# A nanobody on the helical face of a Lentzea helix-turn-helix protein

The surface this nanobody covers is mostly helical, with acidic residues and leucines on one side and arginines on the other. It belongs to a helix-turn-helix domain-containing protein from Lentzea. All structures here are computed, and the binding outcomes are judged from those modelled interfaces rather than measured.

Target sequence: MSTGGRNQLGTDLDELRLLAGLSYRELARRTGCARSTLHDALTGRRFPRLDTVLAIARACGGDITRWRLRWVAACRRSGAAHGRDDVDQTQLTGVV

Starting nanobody: DVQLQASGGGSVQAGGSLRLSCVASQNVDYWGLQGWYRQVPGSQRERVALIGPPQQLTAGSVEGRFTISRDNAKNSIYLQMNNLKPEDSAVYYCRAAHEEGYWGQGTQVTVSS

Folding the sequences together gives this model.
């Protein structure tokens, strides 16, 4: 699994935005993030920073704890590119 | 790994109804986004319905005809499809967004005019 490709975390965040009924413009206003940052994160083109993920989740009324765990799990998958096997699918944390 | 099993597909005449079920192998009340998608051969998979606590939405093309629901006690989500049209014919997939996002096996829906 390539670290340079699209990632499911970003596309799942975009679905959260859709469920909340927010446009990219409204999300930018609520999060204070630049539209380009949001676009890169939500299209899955770039792996987002944790603070960006949490800002989006908060603005969309999402469960912050769950989205933090999602970010940690996705980060582990991305960081495990060194000799990758099956990805650990636990919700464990400890990676920032 | 979480395993998802979709069922309830089949053949119906236009105007008919079907109810799809998606059962997860593990408790899903901890999970975030869950949804149904469909794919016609040669096309990309398209989103049909999403459910995330406490909201849900359906695609405009099926608005008012399809309803997504969730039963946490049965580790299941459902798609009630009413007033089916031939353009609804596709393989339907369910998805449970856990840490890595899991896909179910597809179930064929065929609507004849």
């Amino acid at each position: 699994m390539s670290t340079g490709g699209r990632n499911q975390l970003g596309t799942d965040l975009d679905e959260l935005r859709l469920l909340a009924g927010l446009s990219y413009r409204e999300l930018a206003r609520r999060t204070g993030c630049a539209r380009s940052t949001l676009h890169d994160a939500l299209t899955g083109r770039r792996f987002p920073r944790l603070d960006t993920v949490l800002a989006i989740a908060r603005a969309c009324g999402g469960d912050i704890t769950r989205w933090r765990l999602r970010w940690v799990a996705a980060c582990r998958r991305s960081g495990a590119a060194h000799g990758r096997d099956d990805v650990d699918q636990t919700q464990l944390t400890g990676v920032v | 790994d979480v395993q998802l099993q979709a069922s309830g597909g089949g053949s119906v005449q236009a105007g008919g109804s079907l109810r799809l079920s998606c059962v997860a192998s593990q408790n899903v009340d901890y999970w975030g986004l869950q949804g149904w998608y469909r794919q016609v051969p040669g096309s990309q998979r398209e989103r049909v319905a999403l459910i995330g606590p406490p909201q849900q939405l359906t695609a405009g093309s099926v608005e008012g005809r399809f309803t997504i629901s969730r039963d946490n006690a049965k580790n299941s989500i459902y798609l009630q499809m009413n007033n089916l049209k031939p353009e609804d014919s596709a393989v339907y997939y369910c998805r449970a967004a856990h840490e890595e996002g899991y896909w179910g096996q597809g179930t064929q829906v065929t609507v004849s005019s």

Numbering is sequential along each chain, with no antibody scheme. Initially, the binder's Tyr37, Arg47 and Arg95 meet the target's acidic pair, Asp12 and Glu15. Binder leucines cover target Leu18 and Leu19, while binder Tyr30 and Glu100 reach target Arg66 and Arg77, respectively.

Every edit is to the binder. Each candidate is built on and compared with the reference, the best design so far.

## CDR2 and the target's Leu19

Glycine 52 to proline, with tyrosine 102 to asparagine, is predicted to destabilize the complex. In the reference, CDR2's Gly52 grazes target Leu19 and CDR3's Tyr102 has no lasting contact. Proline could strain the loop, but the candidate cannot be placed reliably, and neither edit can be singled out.

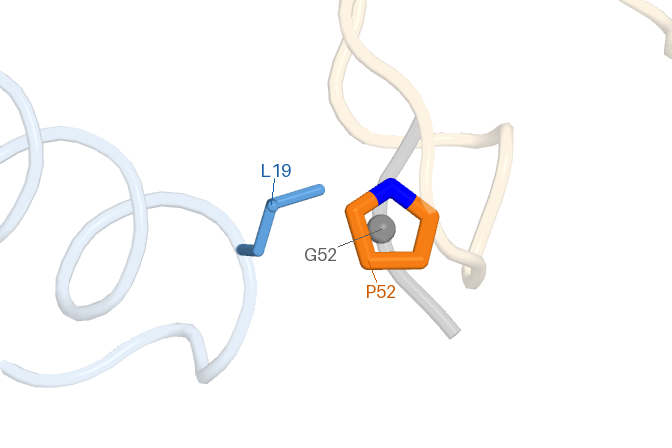
Glycine 52 to proline near target Leu19, overlaid on the earlier pose, with the old side chain gray, the new one orange and target residues blue. The close-ups each come from a single predicted structure, whose polar contacts are dashed; the text follows the consensus of the predictions, so the two can differ.

Glutamine 55 to asparagine, with glutamate 99 to tyrosine, is expected to enhance affinity. The shorter CDR2 amide still rests on target Leu19, and position 99 in CDR3 still only brushes target Arg70. The gains lie nearby: binder His98 settles against target Arg66 and Trp67, and binder Glu100 forms a salt bridge with target Arg70. These may outweigh the withdrawal of binder Leu33 and Leu50 from Leu19. Both edits enter the reference.

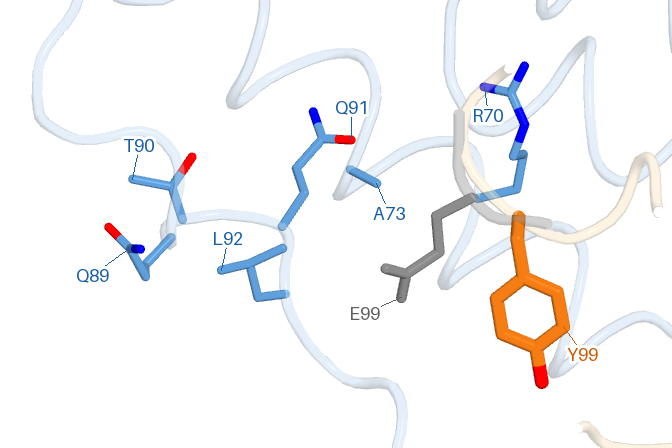
Glutamate 99 to tyrosine, with target Arg70, Ala73 and Gln89 through Leu92.

## CDR1 and CDR3 across the charged face

Aspartate 29 to glutamate, with arginine 95 to glycine, is predicted to destabilize the complex severely. Binder Asp29 pairs with target Arg66 in the reference, while binder Arg95 lies against target Gln8 and pairs with Asp12. No dependable pose emerges. Glutamate preserves its charge whereas glycine removes a whole side chain, making position 95 the likelier cause.

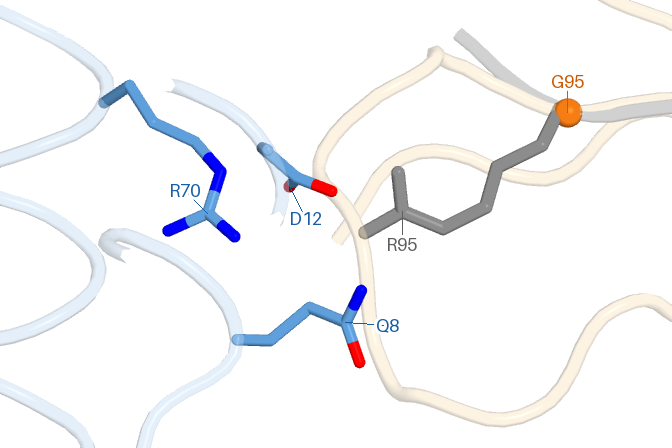
Arginine 95 to glycine, overlaid on the earlier pose, with target Gln8, Asp12 and Arg70.

Tyrosine 30 to serine, with tyrosine 102 to glutamate, is expected to reduce affinity. Position 30 in CDR1 loses its faint touch on target Arg66, and position 102 stays out of contact. The pose moves, returning binder Leu33 and Leu50 to target Leu19. These contacts do little to explain the decline.

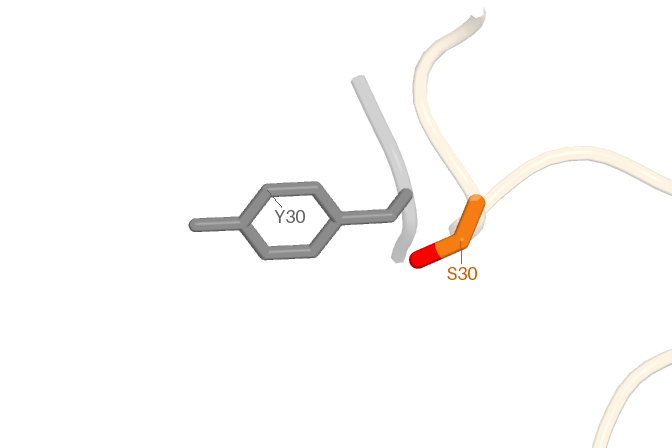
Tyrosine 30 to serine, with no target residue near enough to draw.

For leucine 33 to lysine with glycine 101 to leucine, the prediction is a destabilized complex. Binder Leu33 sits against target Glu15 and Leu16. Lysine trades Leu16 for Leu19 and forms salt bridges with target Asp12 and Glu15, while position 101 makes no steady contact. However, binder Tyr37 loses its packing on Glu15, and binder His98 leaves target Arg66. Complementary charge is evidently not enough in this combination.

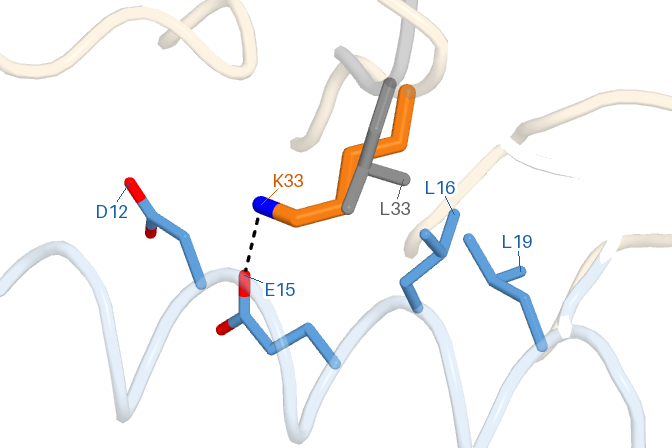
Leucine 33 to lysine among target Asp12, Glu15, Leu16 and Leu19.

Aspartate 29 to tryptophan, with tyrosine 102 to aspartate, is expected to reduce affinity. Position 29 exchanges its salt bridge to target Arg66 for a backbone hydrogen bond, and binder His98 comes off target Trp67. Losing the charge pair is a plausible cost. Position 102 remains out of contact, though every replacement there so far accompanies a decline.

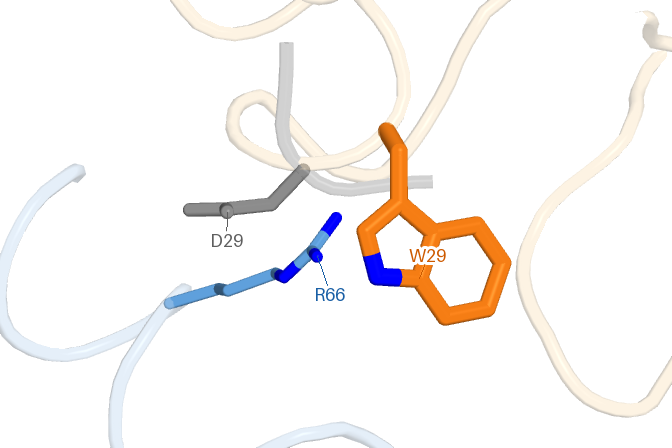
Aspartate 29 to tryptophan beside target Arg66.

Leucine 33 to lysine, now with tyrosine 99 to glutamate, leaves predicted affinity essentially unchanged. Lysine again bridges to target Asp12 and Glu15, this time without dislodging binder Tyr37 or His98, and glutamate skims target Arg70 as tyrosine does. The salt bridges may merely repay the cost of stripping water from charged groups, or the edits may offset each other. The reference stands.

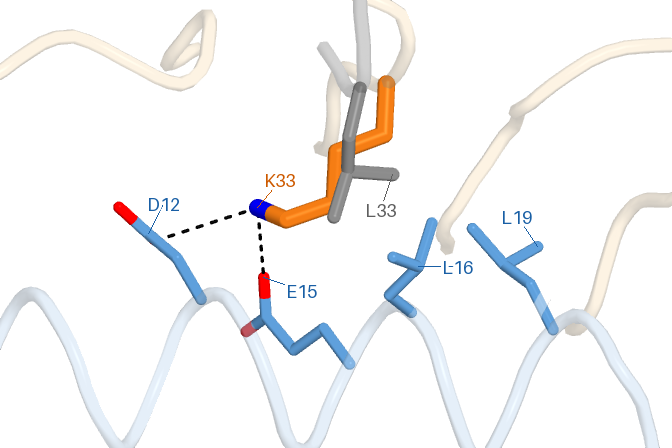
Leucine 33 to lysine, with target Asp12, Glu15, Leu16 and Leu19.

## Around the target's Glu15 and Leu19

Leucine 50 to methionine, with proline 53 to aspartate, is predicted to destabilize the complex greatly. In the reference, CDR2's Leu50 leans on target Glu15, and Pro53 just reaches target Leu19. Both edits add flexibility, and one adds charge near a hydrophobic residue, but without a trustworthy pose the cause stays open.

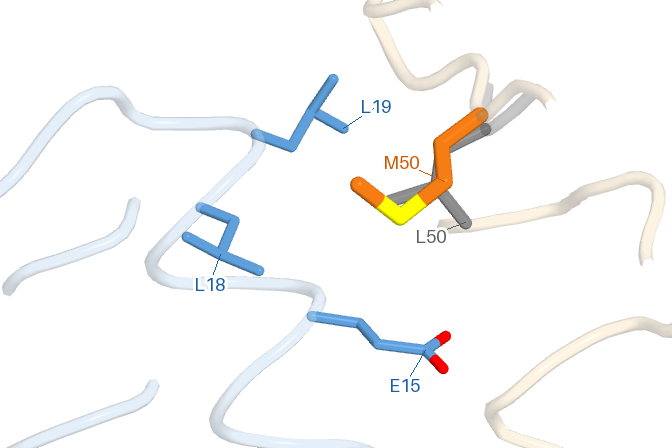
Leucine 50 to methionine, with target Glu15, Leu18 and Leu19.

Glycine 52 to asparagine alone makes no appreciable difference to expected affinity. The new amide lightly touches target Leu16 and Leu19. As the pose shifts, binder Leu33 and Leu50 regain Leu19, while binder Asn55 loses it and His98 leaves target Trp67. The exchange appears even, so glycine is not essential here, but the edit is not kept.

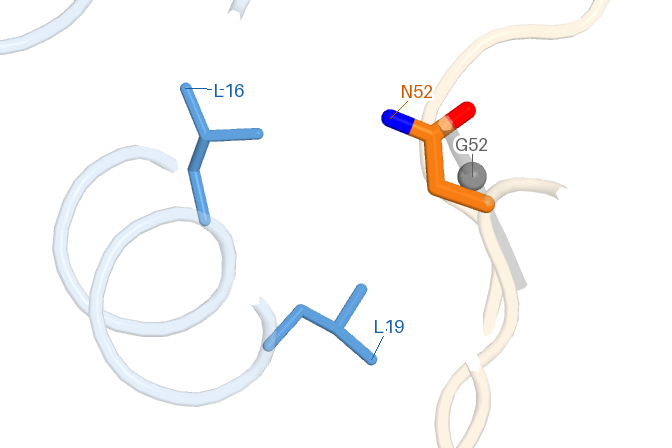
Glycine 52 to asparagine near target Leu16 and Leu19.

Tyrosine 30 to phenylalanine, with leucine 50 to tyrosine, is expected to reduce affinity sharply. No reliable pose results. The first edit only removes a hydroxyl from a residue at the fringe of target Arg66. The second puts a large ring where leucine meets target Glu15, so crowding at position 50 is the more natural suspect.

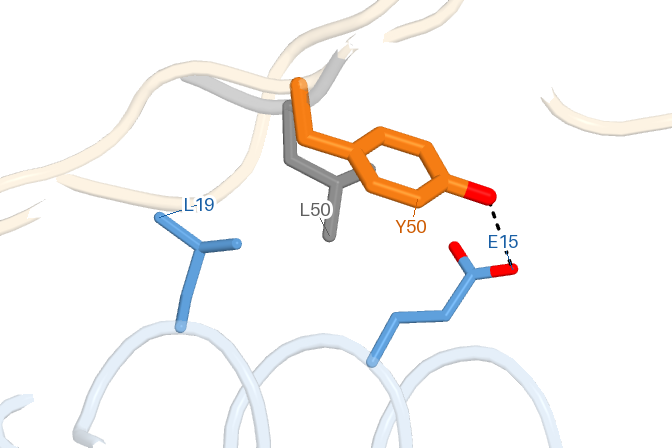
Leucine 50 to tyrosine, with target Glu15 and Leu19.

Tryptophan 31 to phenylalanine, with asparagine 55 to glutamine, is predicted to destabilize the complex. Neither ring at position 31 engages the target steadily. The longer amide at 55 keeps only a glancing contact with target Leu19, although binder Leu33 and Leu50 return to it. This fits a preference for asparagine, but tryptophan could also be supporting CDR1.

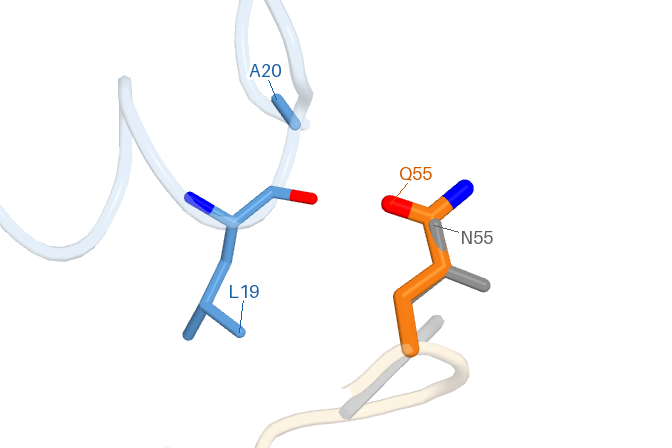
Asparagine 55 to glutamine beside target Leu19 and Ala20.

With glycine 52 to leucine and arginine 95 to asparagine, expected affinity is greatly reduced. The candidate's placement is uncertain. Leucine adds bulk near target Leu19, although similarly sized asparagine is tolerated there. The short, neutral side chain at 95 cannot reproduce the salt bridge to target Asp12, which again points toward the lost arginine.

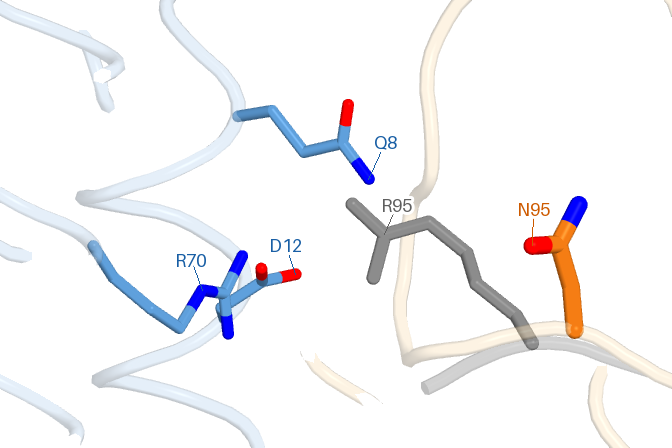
Arginine 95 to asparagine, with target Gln8, Asp12 and Arg70.

Leucine 50 to isoleucine, with proline 54 to lysine, is predicted to stabilize the complex. Isoleucine keeps the contact with target Glu15 and adds Leu19, while position 54 stays clear of the target. Binder Leu33 also regains Leu19, and binder Glu100 meets target Ala73. A compact, branched side chain may suit this spot better than methionine or tyrosine, though lysine could contribute through the loop's shape. This candidate becomes the reference.

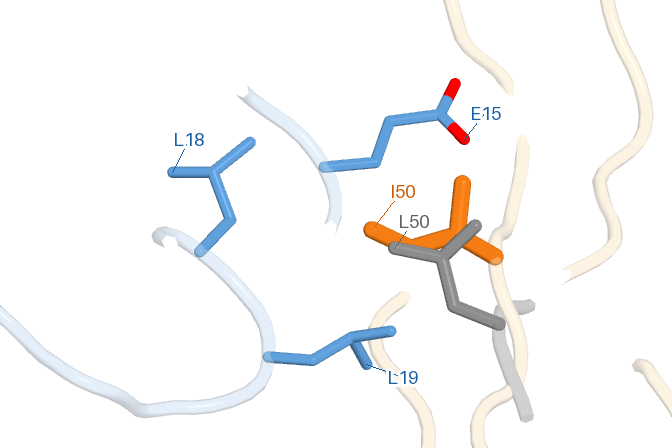
Leucine 50 to isoleucine, with target Glu15, Leu18 and Leu19.

## The arginine side, from Arg66 to Arg77

Alanine 97 to serine is expected to reduce affinity. This CDR3 alanine rests on target Asp12, whereas serine hydrogen-bonds to target Arg70. The pose shifts: binder Leu33 exchanges target Leu19 for Asp12, binder Tyr37 loses packing on target Glu15, and binder His98 loses a hydrogen bond to target Trp67. The new bonding seems to cost more than it supplies.

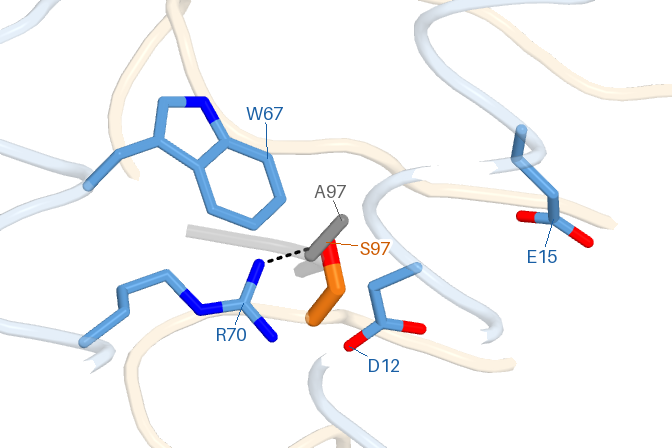
Alanine 97 to serine, with target Asp12, Glu15, Trp67 and Arg70.

Enhanced affinity is expected from tyrosine 30 to tryptophan. Tyrosine lies against target Arg66 in the current reference, yet tryptophan makes no persistent contact. Instead, binder Tyr102 now packs against and hydrogen-bonds to target Arg77. The benefit appears indirect, and the contacts do not reveal how it travels. Trp30 is carried forward.

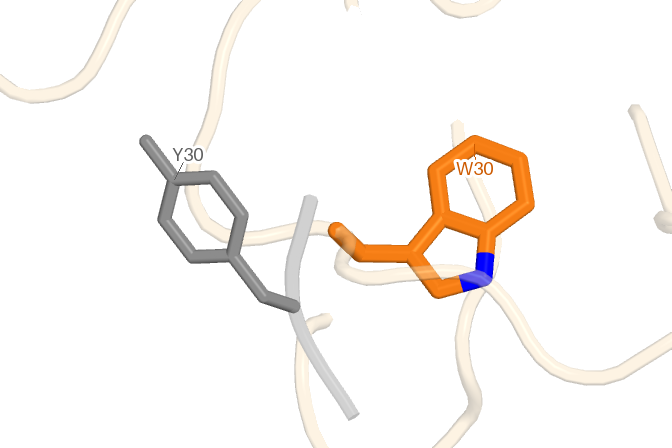
Tyrosine 30 to tryptophan, with the old binder overlaid on the new pose and no target residue near enough to draw.

Tyrosine 99 to asparagine is predicted to destabilize the complex. Either side chain only grazes target Arg70, but target Arg77 loses its contacts with binder Tyr102 and its salt bridge to binder Asp1. Tyr99 may help position this edge of the binder, although glutamate is tolerated in the earlier pairing with Lys33.

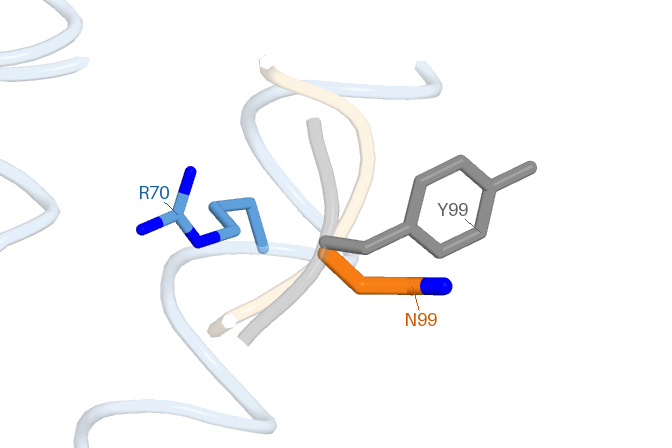
Tyrosine 99 to asparagine beside target Arg70.

Glycine 32 to leucine, with proline 53 to aspartate, is predicted to stabilize the complex. Neither original residue holds a contact in the reference. Leu32 now nestles against target Arg66, Trp67 and Arg70, whose ring and long carbon chains suit a hydrophobic partner, and Asp53 forms a salt bridge with Arg66.

In the shifted pose, binder Trp30 reaches target Arg66 and Leu69, and binder Leu33 leaves target Leu19 for Trp67. Binder Asp1 and Asp29 lose their salt bridges. Asp53 fares differently here than alongside Met50, so its value may depend on context. Both edits join the reference.

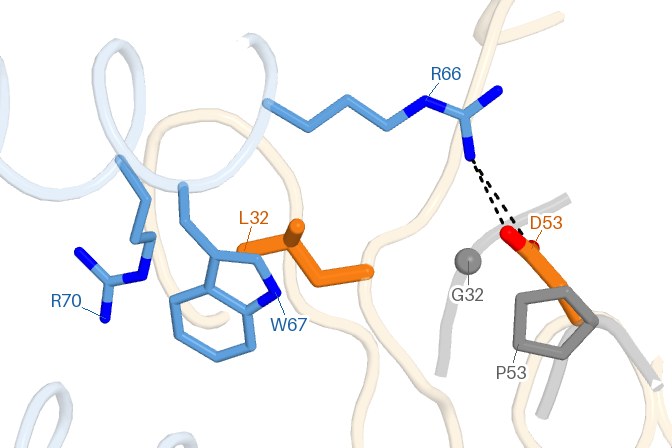
Glycine 32 to leucine and proline 53 to aspartate, with target Arg66, Trp67 and Arg70.

Arginine 95 to serine, with tyrosine 99 to histidine, is expected to reduce affinity drastically. Position 95 loses target Gln8 and Asp12. Position 99 loses the packing on target Leu69 and the backbone hydrogen bond to Arg70 that it makes in this reference. The pose moves, separating binder Trp30 from target Arg66 and breaking binder Glu100's salt bridge to target Arg77. Relieving the like-charge approach of binder Arg95 to target Arg70 apparently cannot compensate.

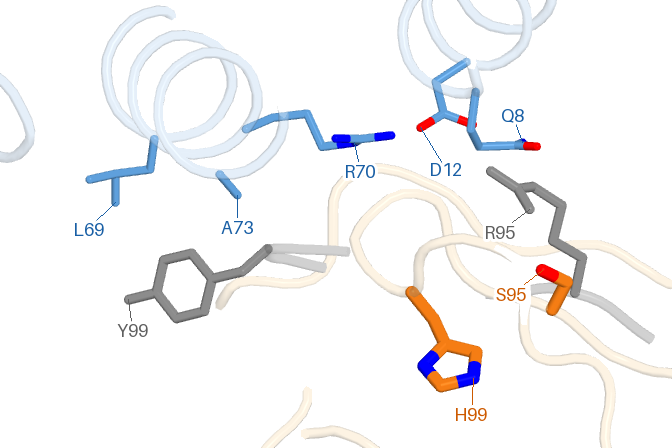
Arginine 95 to serine and tyrosine 99 to histidine, with target Gln8, Asp12, Leu69, Arg70 and Ala73.

## What this surface asks of a binder

The best design carries Trp30, Leu32, Ile50, Asp53, Lys54, Asn55 and Tyr99. Its interface is confidently modelled, and its predicted affinity is far above that of the start.

Final nanobody: DVQLQASGGGSVQAGGSLRLSCVASQNVDWWLLQGWYRQVPGSQRERVAIIGDKNQLTAGSVEGRFTISRDNAKNSIYLQMNNLKPEDSAVYYCRAAHYEGYWGQGTQVTVSS

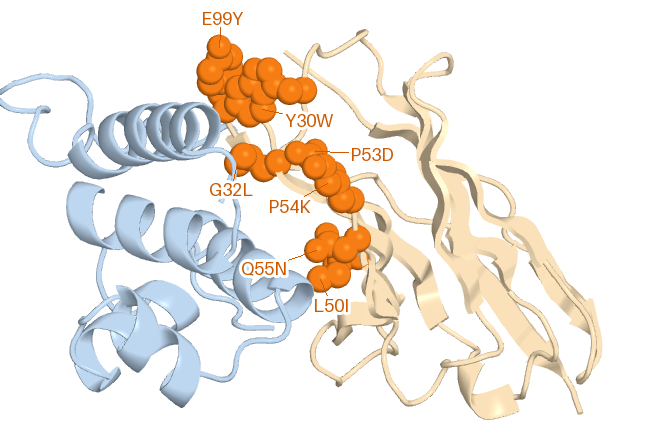
The final complex, target pale blue and binder pale orange, with side chains that differ from the start as orange spheres.

At the target's acidic pair, the predictions favor binder Arg95 against Asp12, and binder Arg47 and Tyr37 against Glu15, though those two framework residues are never varied. Target Leu18 and Leu19 take compact partners: the binder's hydrophobic Ile50 and Leu57, and the short amide of Asn55. Around target Arg66, Trp67, Leu69 and Arg70, the models favor hydrophobic and aromatic cover from binder Trp30, Leu32, Leu33 and Tyr99. Binder Asp53 and Glu100 add negative charge opposite target Arg66 and Arg77.

The predictions argue most consistently against replacing binder Arg95, since every such candidate falls steeply, albeit always with a second edit. They also disfavor serine at 97 and asparagine at 99 and, less certainly, methionine or tyrosine at 50 and replacement of Tyr102. Added salt bridges or hydrogen bonds bring no reliable predicted gain, especially when the surrounding packing is lost.